# Designing a nanobody against a Clostridiaceae transcriptional repressor

How does a binder cover greasy side chains when charged ones lie right beside them? This site on a transcriptional repressor from a Clostridiaceae bacterium poses that problem: its strands offer methionines and a phenylalanine, while its helices mix nonpolar residues with both positive and negative charges.

Target sequence: MKRKAVPRKTQQRQLISKCLHELCHPSAEDVWNCVRKEIPGVNKTTIYRNLRRMVDEGELKCFMTDSGVMLFDSTLDRHYHLRCDKCGKISDIPSALFDRIAEIMQKEKQFKITDYNLTLSGICADCQERANRKTSNPDQDLGS

Starting nanobody (VHH): EVQLVESGGGLVQAGGSLRLSCVASGIDDDDFYMAWYRQPPGNERDWVATIFGSRTFIADSVKGRFTVSRDNAKNTLYLQMNSLEPEDTATYYCWDYDDEIWGQGTLVTVSS

Modelled complex:
């Protein structure tokens, strides 16, 4: 058997995160099925433990359907969203980059921040690169 | 081997309270992923509440009246049911997601 080595916990968590971003509001079983494509020996308990920790750490949100099926959403958890004004693509940034904003606000206002969501608008790398390939535009708006 | 034993059901008047217990033997982990379901007479099994690690979830139909909690030292899942209504009459079941097992259920009857 060539697949007897089990990846380290960091590698398993990275793959779980990848699956969470590729799937649309997956259940825990959906995540397990996604991960086992790469790590066939991973059991459900390992997946549930990682998902629980990610939720408890604020890296992942979960919600419950009316039928009692738990779904997960990594796009709404502590990630900040970048929205491209040209194509509408949404990208995530790790919340660590923006936790400093919450610290500043807590010190400045003596206000305990319990949650935050931020969406930044701009132009994604693909749209920027596409504009560069088509033509150079000498009439750029530099007066704003 | 994991076994789930529910208890605490019985007959109660509308407006009353009950506390259900689900003792999980064979679990030596404080990482709970368990739920309460109920089956009213002649109907399908409906979701009531879930505990997932430190998080709890309550079905909208009983939100504000029911609370789910756990006692890790006793490996016990609780369902506190307040302001009971006749529509809450059902057999209540405990479910463990890790082992995919049900308990045998405990009957709750709410009289008007």
């Amino acid at each position: 058997m060539k697949r007897k080595a089990v990846p380290r916990k960091t590698q398993q968590r990275q793959l779980i995160s990848k699956c969470l971003h590729e799937l649309c509001h997956p259940s825990a079983e959906d995540v397990w099925n996604c991960v086992r494509k790469e790590i066939p020996g991973v059991n459900k308990t390992t997946i549930y433990r990682n998902l629980r920790r990610m939720v408890d750490e604020g890296e992942l949100k979960c919600f419950m359907t009316d039928s009692g099926v738990m779904l997960f959403d990594s796009t709404l958890d502590r990630h900040y969203h970048l929205r491209c004004d040209k194509c509408g693509k949404i990208s995530d940034i790790p919340s660590a980059l923006f936790d400093r904003i919450a610290e500043i606000m807590q010190k400045e206002k003596q206000f305990k921040i319990t949650d935050y969501n931020l969406t930044l608008s701009g132009i994604c790398a693909d749209c920027q690169e596409r504009a560069n390939r088509k033509t150079s535009n000498p009439d750029q708006d530099l007066g704003s | 081997e994991v076994q789930l034993v529910e208890s605490g059901g019985g007959l109660v008047q509308a407006g009353g309270s009950l506390r259900l217990s689900c003792v999980a033997s064979g679990i030596d982990d404080d990482d709970f992923y368990m739920a309460w379901y109920r089956q009213p007479p002649g109907n399908e099994r409906d979701w009531v509440a879930t505990i997932f690690g430190s998080r709890t979830f309550i079905a909208d139909s009983v939100k504000g009246r029911f609370t789910v909690s756990r006692d890790n030292a006793k490996n016990t899942l609780y369902l506190q049911m307040n302001s009971l209504e006749p529509e809450d009459t059902a057999t209540y079941y405990c479910w463990d997601y890790d082992d995919e097992i049900w308990g045998q259920g405990t009957l709750v009857t709410v009289s008007s």

All structures and outcomes here are computed predictions, not laboratory measurements. Numbering runs sequentially along each chain, without an antibody numbering scheme. Each candidate makes substitutions in the working design, the best binder so far, and is compared with it.

## 1. Y97M + D98E

In the binder's CDR3, Y97 rests on target Y48, while D98 grazes target T45 and Y48. Is this pair a predicted gain, loss or wash?

Result: A wash, so the starting nanobody remains the working design. M97 keeps the Y48 contact, and the longer E98 reaches T45 and Y48 more fully, without evident benefit.

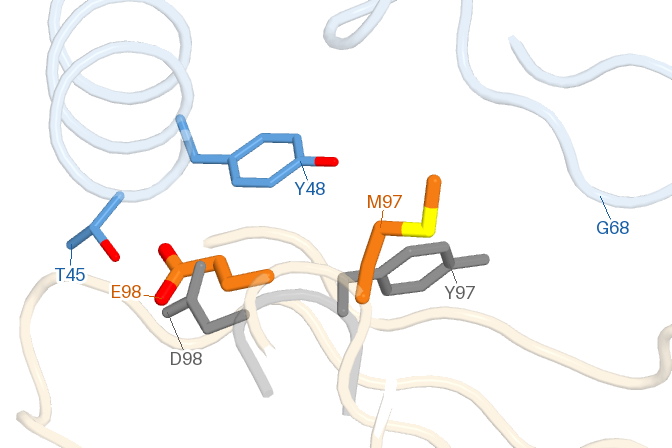
Y97M + D98E near target T45, Y48 and G68, with old side chains gray, new ones orange and target residues blue. In every panel, a dashed line is a polar contact in that particular model; the text counts only contacts that most of the models share.

## 2. D98L

Binder D98 makes only glancing contact with target T45 and Y48. Is predicted binding lower or higher with leucine here?

Result: Higher, and D98L enters the working design. L98 lies against Y48, and binder D31 gains a salt bridge to target R49. A nonpolar side chain probably suits the tyrosine ring better than a carboxylate does.

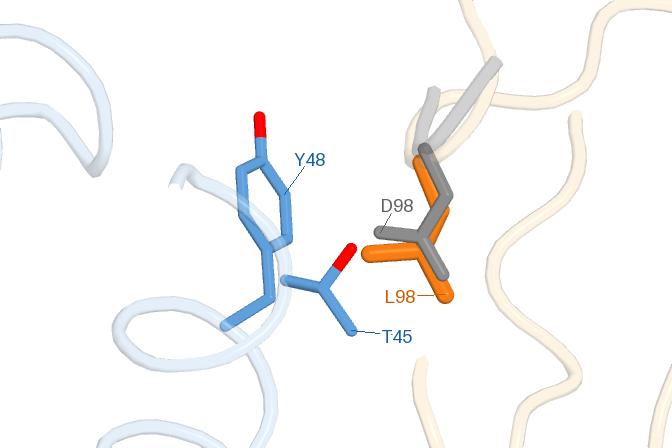
D98L beside target T45 and Y48.

## 3. F52V + E100G

Binder F52, in CDR2, touches target R52, V55, M70 and F72; E100, in CDR3, forms a salt bridge with target K44. Should this count as a predicted gain in binding?

Result: No, it loses heavily. The binder shifts, leaving V52 against target M64 and G100 just brushing target Y48. Losing the ring, the salt bridge or both could explain the drop.

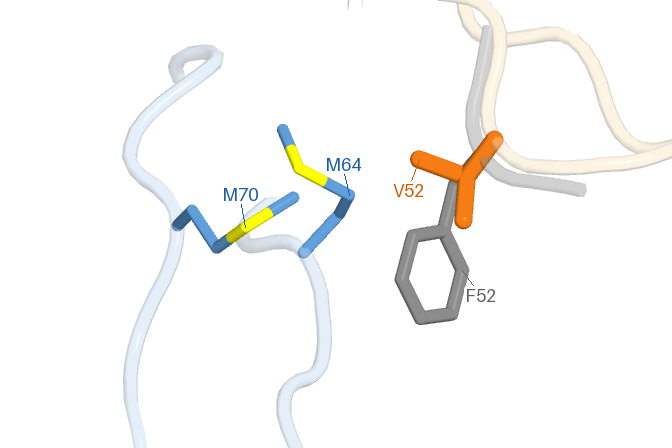
F52V near target M64 and M70, with the old binder laid onto the new pose.

## 4. T50Y + F52Y

Binder T50, in CDR2, sits against target M64, and F52 against target R52, V55, M70 and F72. What affinity change is expected?

Result: A large decrease. Y50 reaches M64 and M70, while Y52 hydrogen-bonds to the R52 backbone but leaves F72. Binder Y97 loses its hydrogen bond to the target G68 backbone. The two tyrosines may fit poorly together.

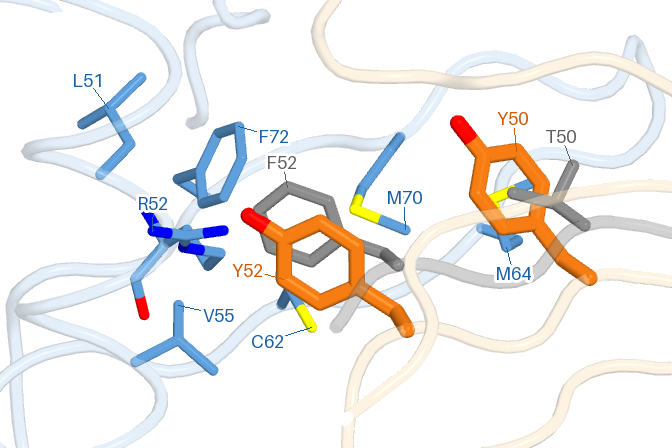
T50Y + F52Y among target L51, R52, V55, C62, M64, M70 and F72.

## 5. T50I + R55Y

Binder T50 contacts target M64, and R55, also in CDR2, leans on target V55. Does modelled binding get worse or better?

Result: Much worse, most likely. I50 keeps M64 and Y55 adds target C62, but binder W47 loses target S67, and the bond from binder Y97 to target G68 disappears. Either substitution could be responsible.

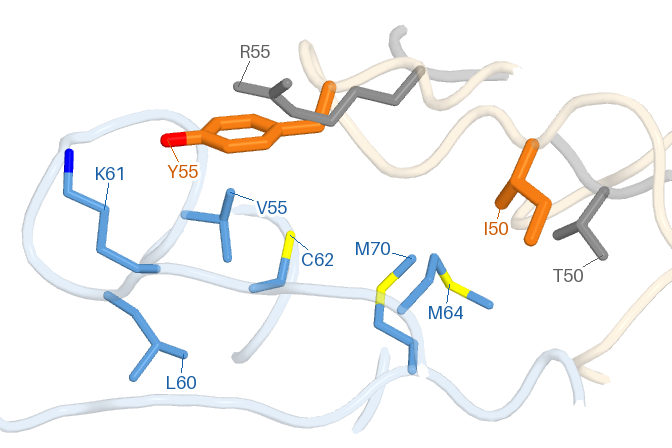
T50I + R55Y near target V55, C62, M64 and M70.

## 6. Y33F + Y97F

Binder Y33, in CDR1, lies on target Y48, and Y97 hydrogen-bonds to the target G68 backbone. Is removing both hydroxyls a predicted gain, loss or wash?

Result: A wash, and neither is kept. F33 touches target Y48 and M70, while F97 only skims Y48 and G68. Neither hydroxyl seems essential, although opposing effects could cancel.

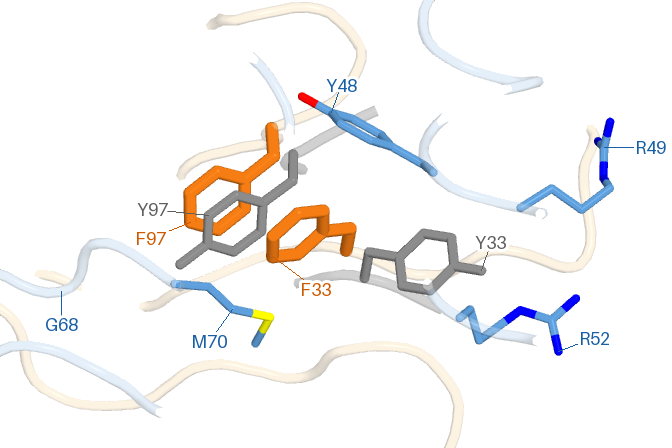
Y33F + Y97F near target Y48, R52, G68 and M70.

## 7. F52Y

Binder F52 nestles among target R52, V55, M70 and F72. Is predicted binding lower or higher with tyrosine?

Result: Essentially the same, so F52 stays. Y52 trades V55 for target C62 and hydrogen-bonds to the R52 backbone. Either ring appears to fit, which points to T50Y, or the combination, in candidate 4.

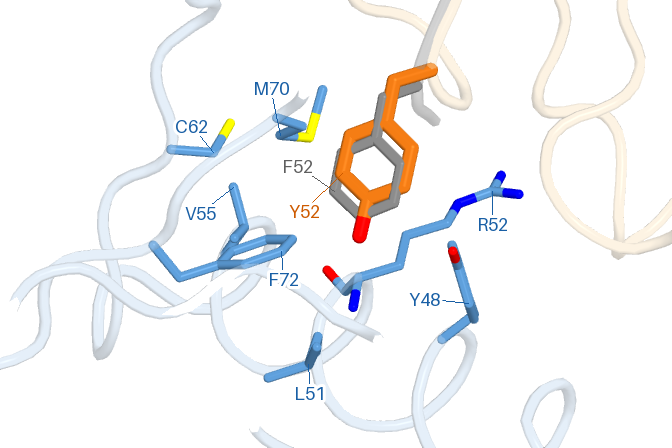
F52Y among target R52, V55, C62, M70 and F72.

## 8. D30G + F52V

Binder D30, in CDR1, hydrogen-bonds through its backbone to target R52, which F52 touches along with target V55, M70 and F72. Is this a predicted gain-of-binding variant?

Result: No, it fares far worse. Its placement is too uncertain to read contacts from. Both candidates carrying F52V drop sharply, suggesting that the ring matters, though neither isolates it.

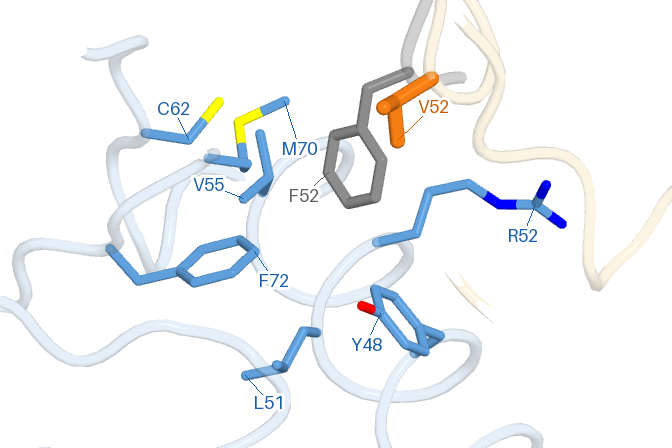
F52V near target R52, V55, M70 and F72.

## 9. Y33M + T50F

Binder Y33 meets target Y48, and T50 meets target M64. What is the expected change in affinity?

Result: None to speak of, and the working design stands. M33 turns to target R52, F50 spans target M64 and M70, and binder S54 hydrogen-bonds to target D56. Position 50 can apparently hold a ring, at least alongside M33.

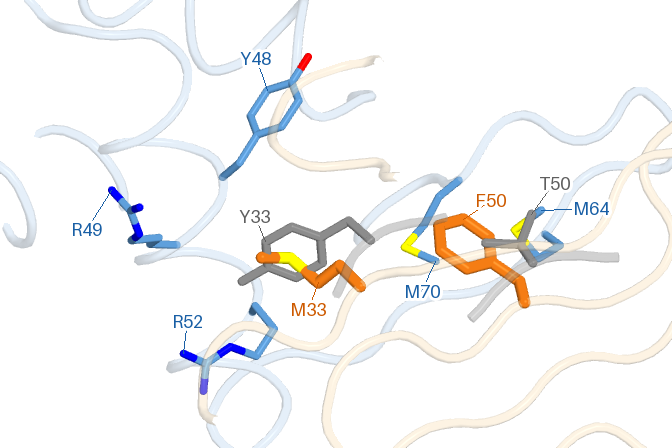
Y33M + T50F near target Y48, R52, M64 and M70.

## 10. R55T + E100I

Binder R55 rests on target V55, and E100 pairs with target K44. Is binding predicted to worsen or improve?

Result: To worsen greatly. T55 scarcely reaches target V55 or C62, and I100 only grazes K44. Both the thinner packing and the missing salt bridge are plausible causes.

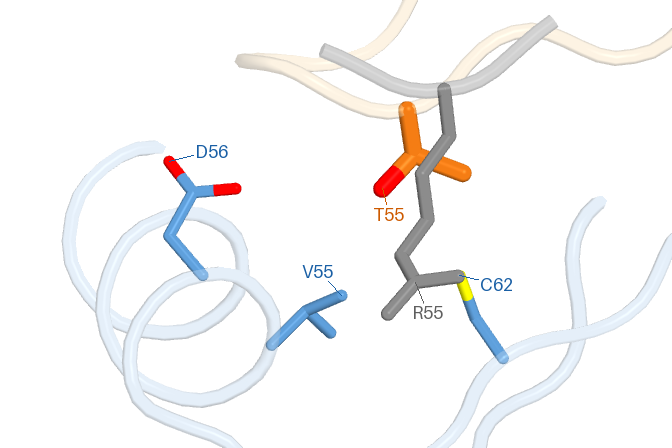
R55T beside target V55, D56 and C62.

## 11. F52P + S54G

Binder F52 contacts target R52, V55, M70 and F72, while its CDR2 neighbor S54 brushes target D56. Is the prediction a gain, loss or wash?

Result: A large loss, with no reliable placement on the target. The ring is gone again, and proline and glycine may also reshape the loop.

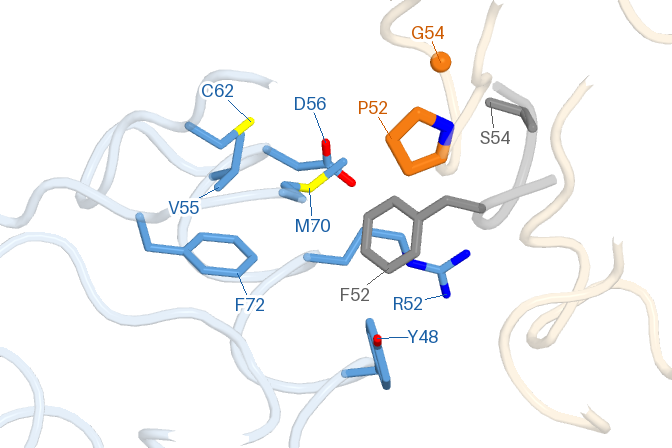
F52P + S54G near target R52, V55, D56, M70 and F72.

## 12. T50L

Binder T50 touches target M64. Does leucine make computed binding lower or higher?

Result: Far lower. L50 reaches both M64 and target M70, while binder W47 loses target S67. The same changes appear in the neutral candidate 9, so neither these contacts nor size alone explains the drop.

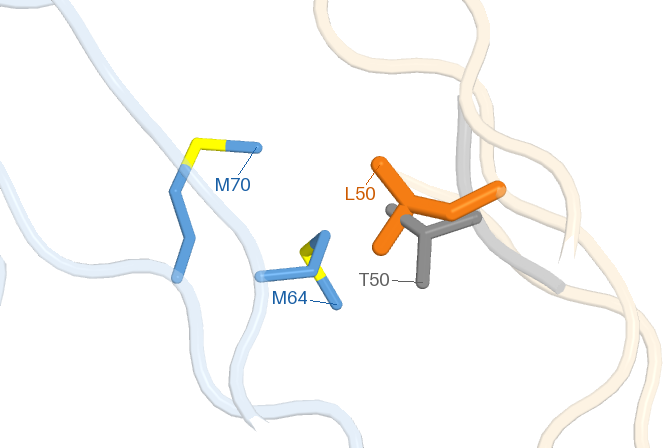
T50L beside target M64 and M70.

## 13. S54D + R55H

Binder S54 lightly touches target D56, and R55 lies against target V55. Should this be considered a predicted gain?

Result: Yes, and both join the working design. H55 retains V55 and hydrogen-bonds to D56, while D54 has no lasting target contact. Binder F52 regains target L51. Histidine may suit this junction of nonpolar and acidic residues, but the credit belongs to the pair.

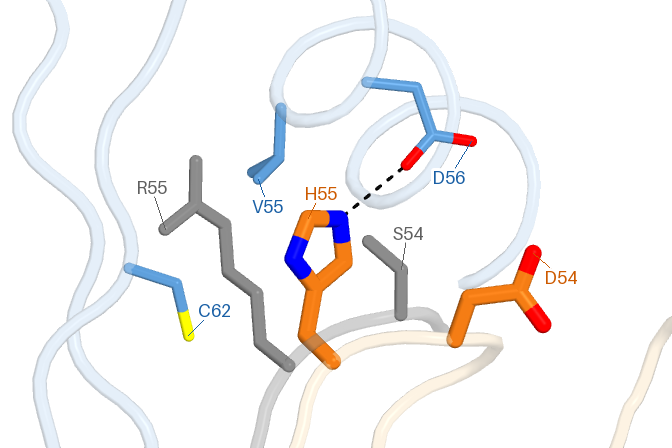
S54D + R55H near target V55, D56 and C62.

## 14. Y33F + G53E

Binder Y33 now touches target Y48 and R52, and G53, in CDR2, just reaches R52. What should happen to modelled affinity?

Result: A decrease. E53 forms a salt bridge with R52, and F33 exchanges R52 for target M70. However, binder F52, Y97 and L98 lose target L51, M70 and K44, respectively. The new ion pair may not repay the disturbed packing.

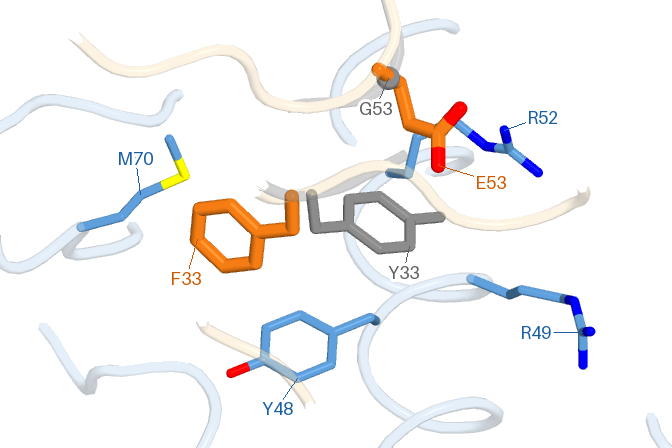
Y33F + G53E near target Y48, R49, R52 and M70.

## 15. T56P + F57Y

In CDR2, binder T56 has no persistent target contact, while F57 covers target C62 and M64. Does predicted binding get worse or better?

Result: Better, most likely, and both are kept. Y57 covers the same residues and P56 stays clear of the target, so contacts do not explain the gain. Proline might steady the loop, but neither substitution is tested alone.

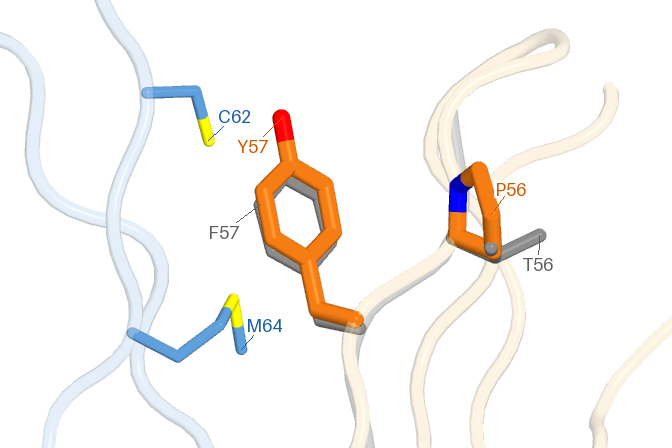
T56P + F57Y beside target C62 and M64.

## What this target wants

The best design is candidate 15, carrying S54D + R55H + T56P + F57Y + D98L. It is predicted to bind far better than the start, with a confidently modelled interface.

Final sequence: EVQLVESGGGLVQAGGSLRLSCVASGIDDDDFYMAWYRQPPGNERDWVATIFGDHPYIADSVKGRFTVSRDNAKNTLYLQMNSLEPEDTATYYCWDYLDEIWGQGTLVTVSS

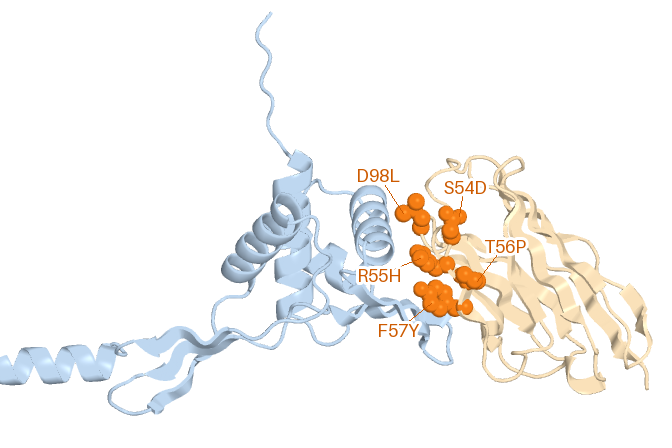
The final complex, with the target pale blue, the binder pale orange and side chains that differ from the start as orange spheres.

The predictions favor an aromatic ring at binder position 52, against target L51, R52, V55, M70 and F72. Binder W47, T50 and Y57 cover target M64, while Y33, Y97 and a nonpolar L98 surround target Y48. Around this core, they favor H55 against target V55 and D56, accompanied by D54 and P56. Acidic binder residues meet the target's positive charges: D28 and D31 pair with R49, and E100 with K44.

The predictions argue against leucine at binder position 50, where threonine is the safest choice. They also discourage valine or proline at 52, removing the charge at 100, and glutamate at 53, although each is seen only alongside another substitution. An extra contact or salt bridge does not by itself improve predicted binding.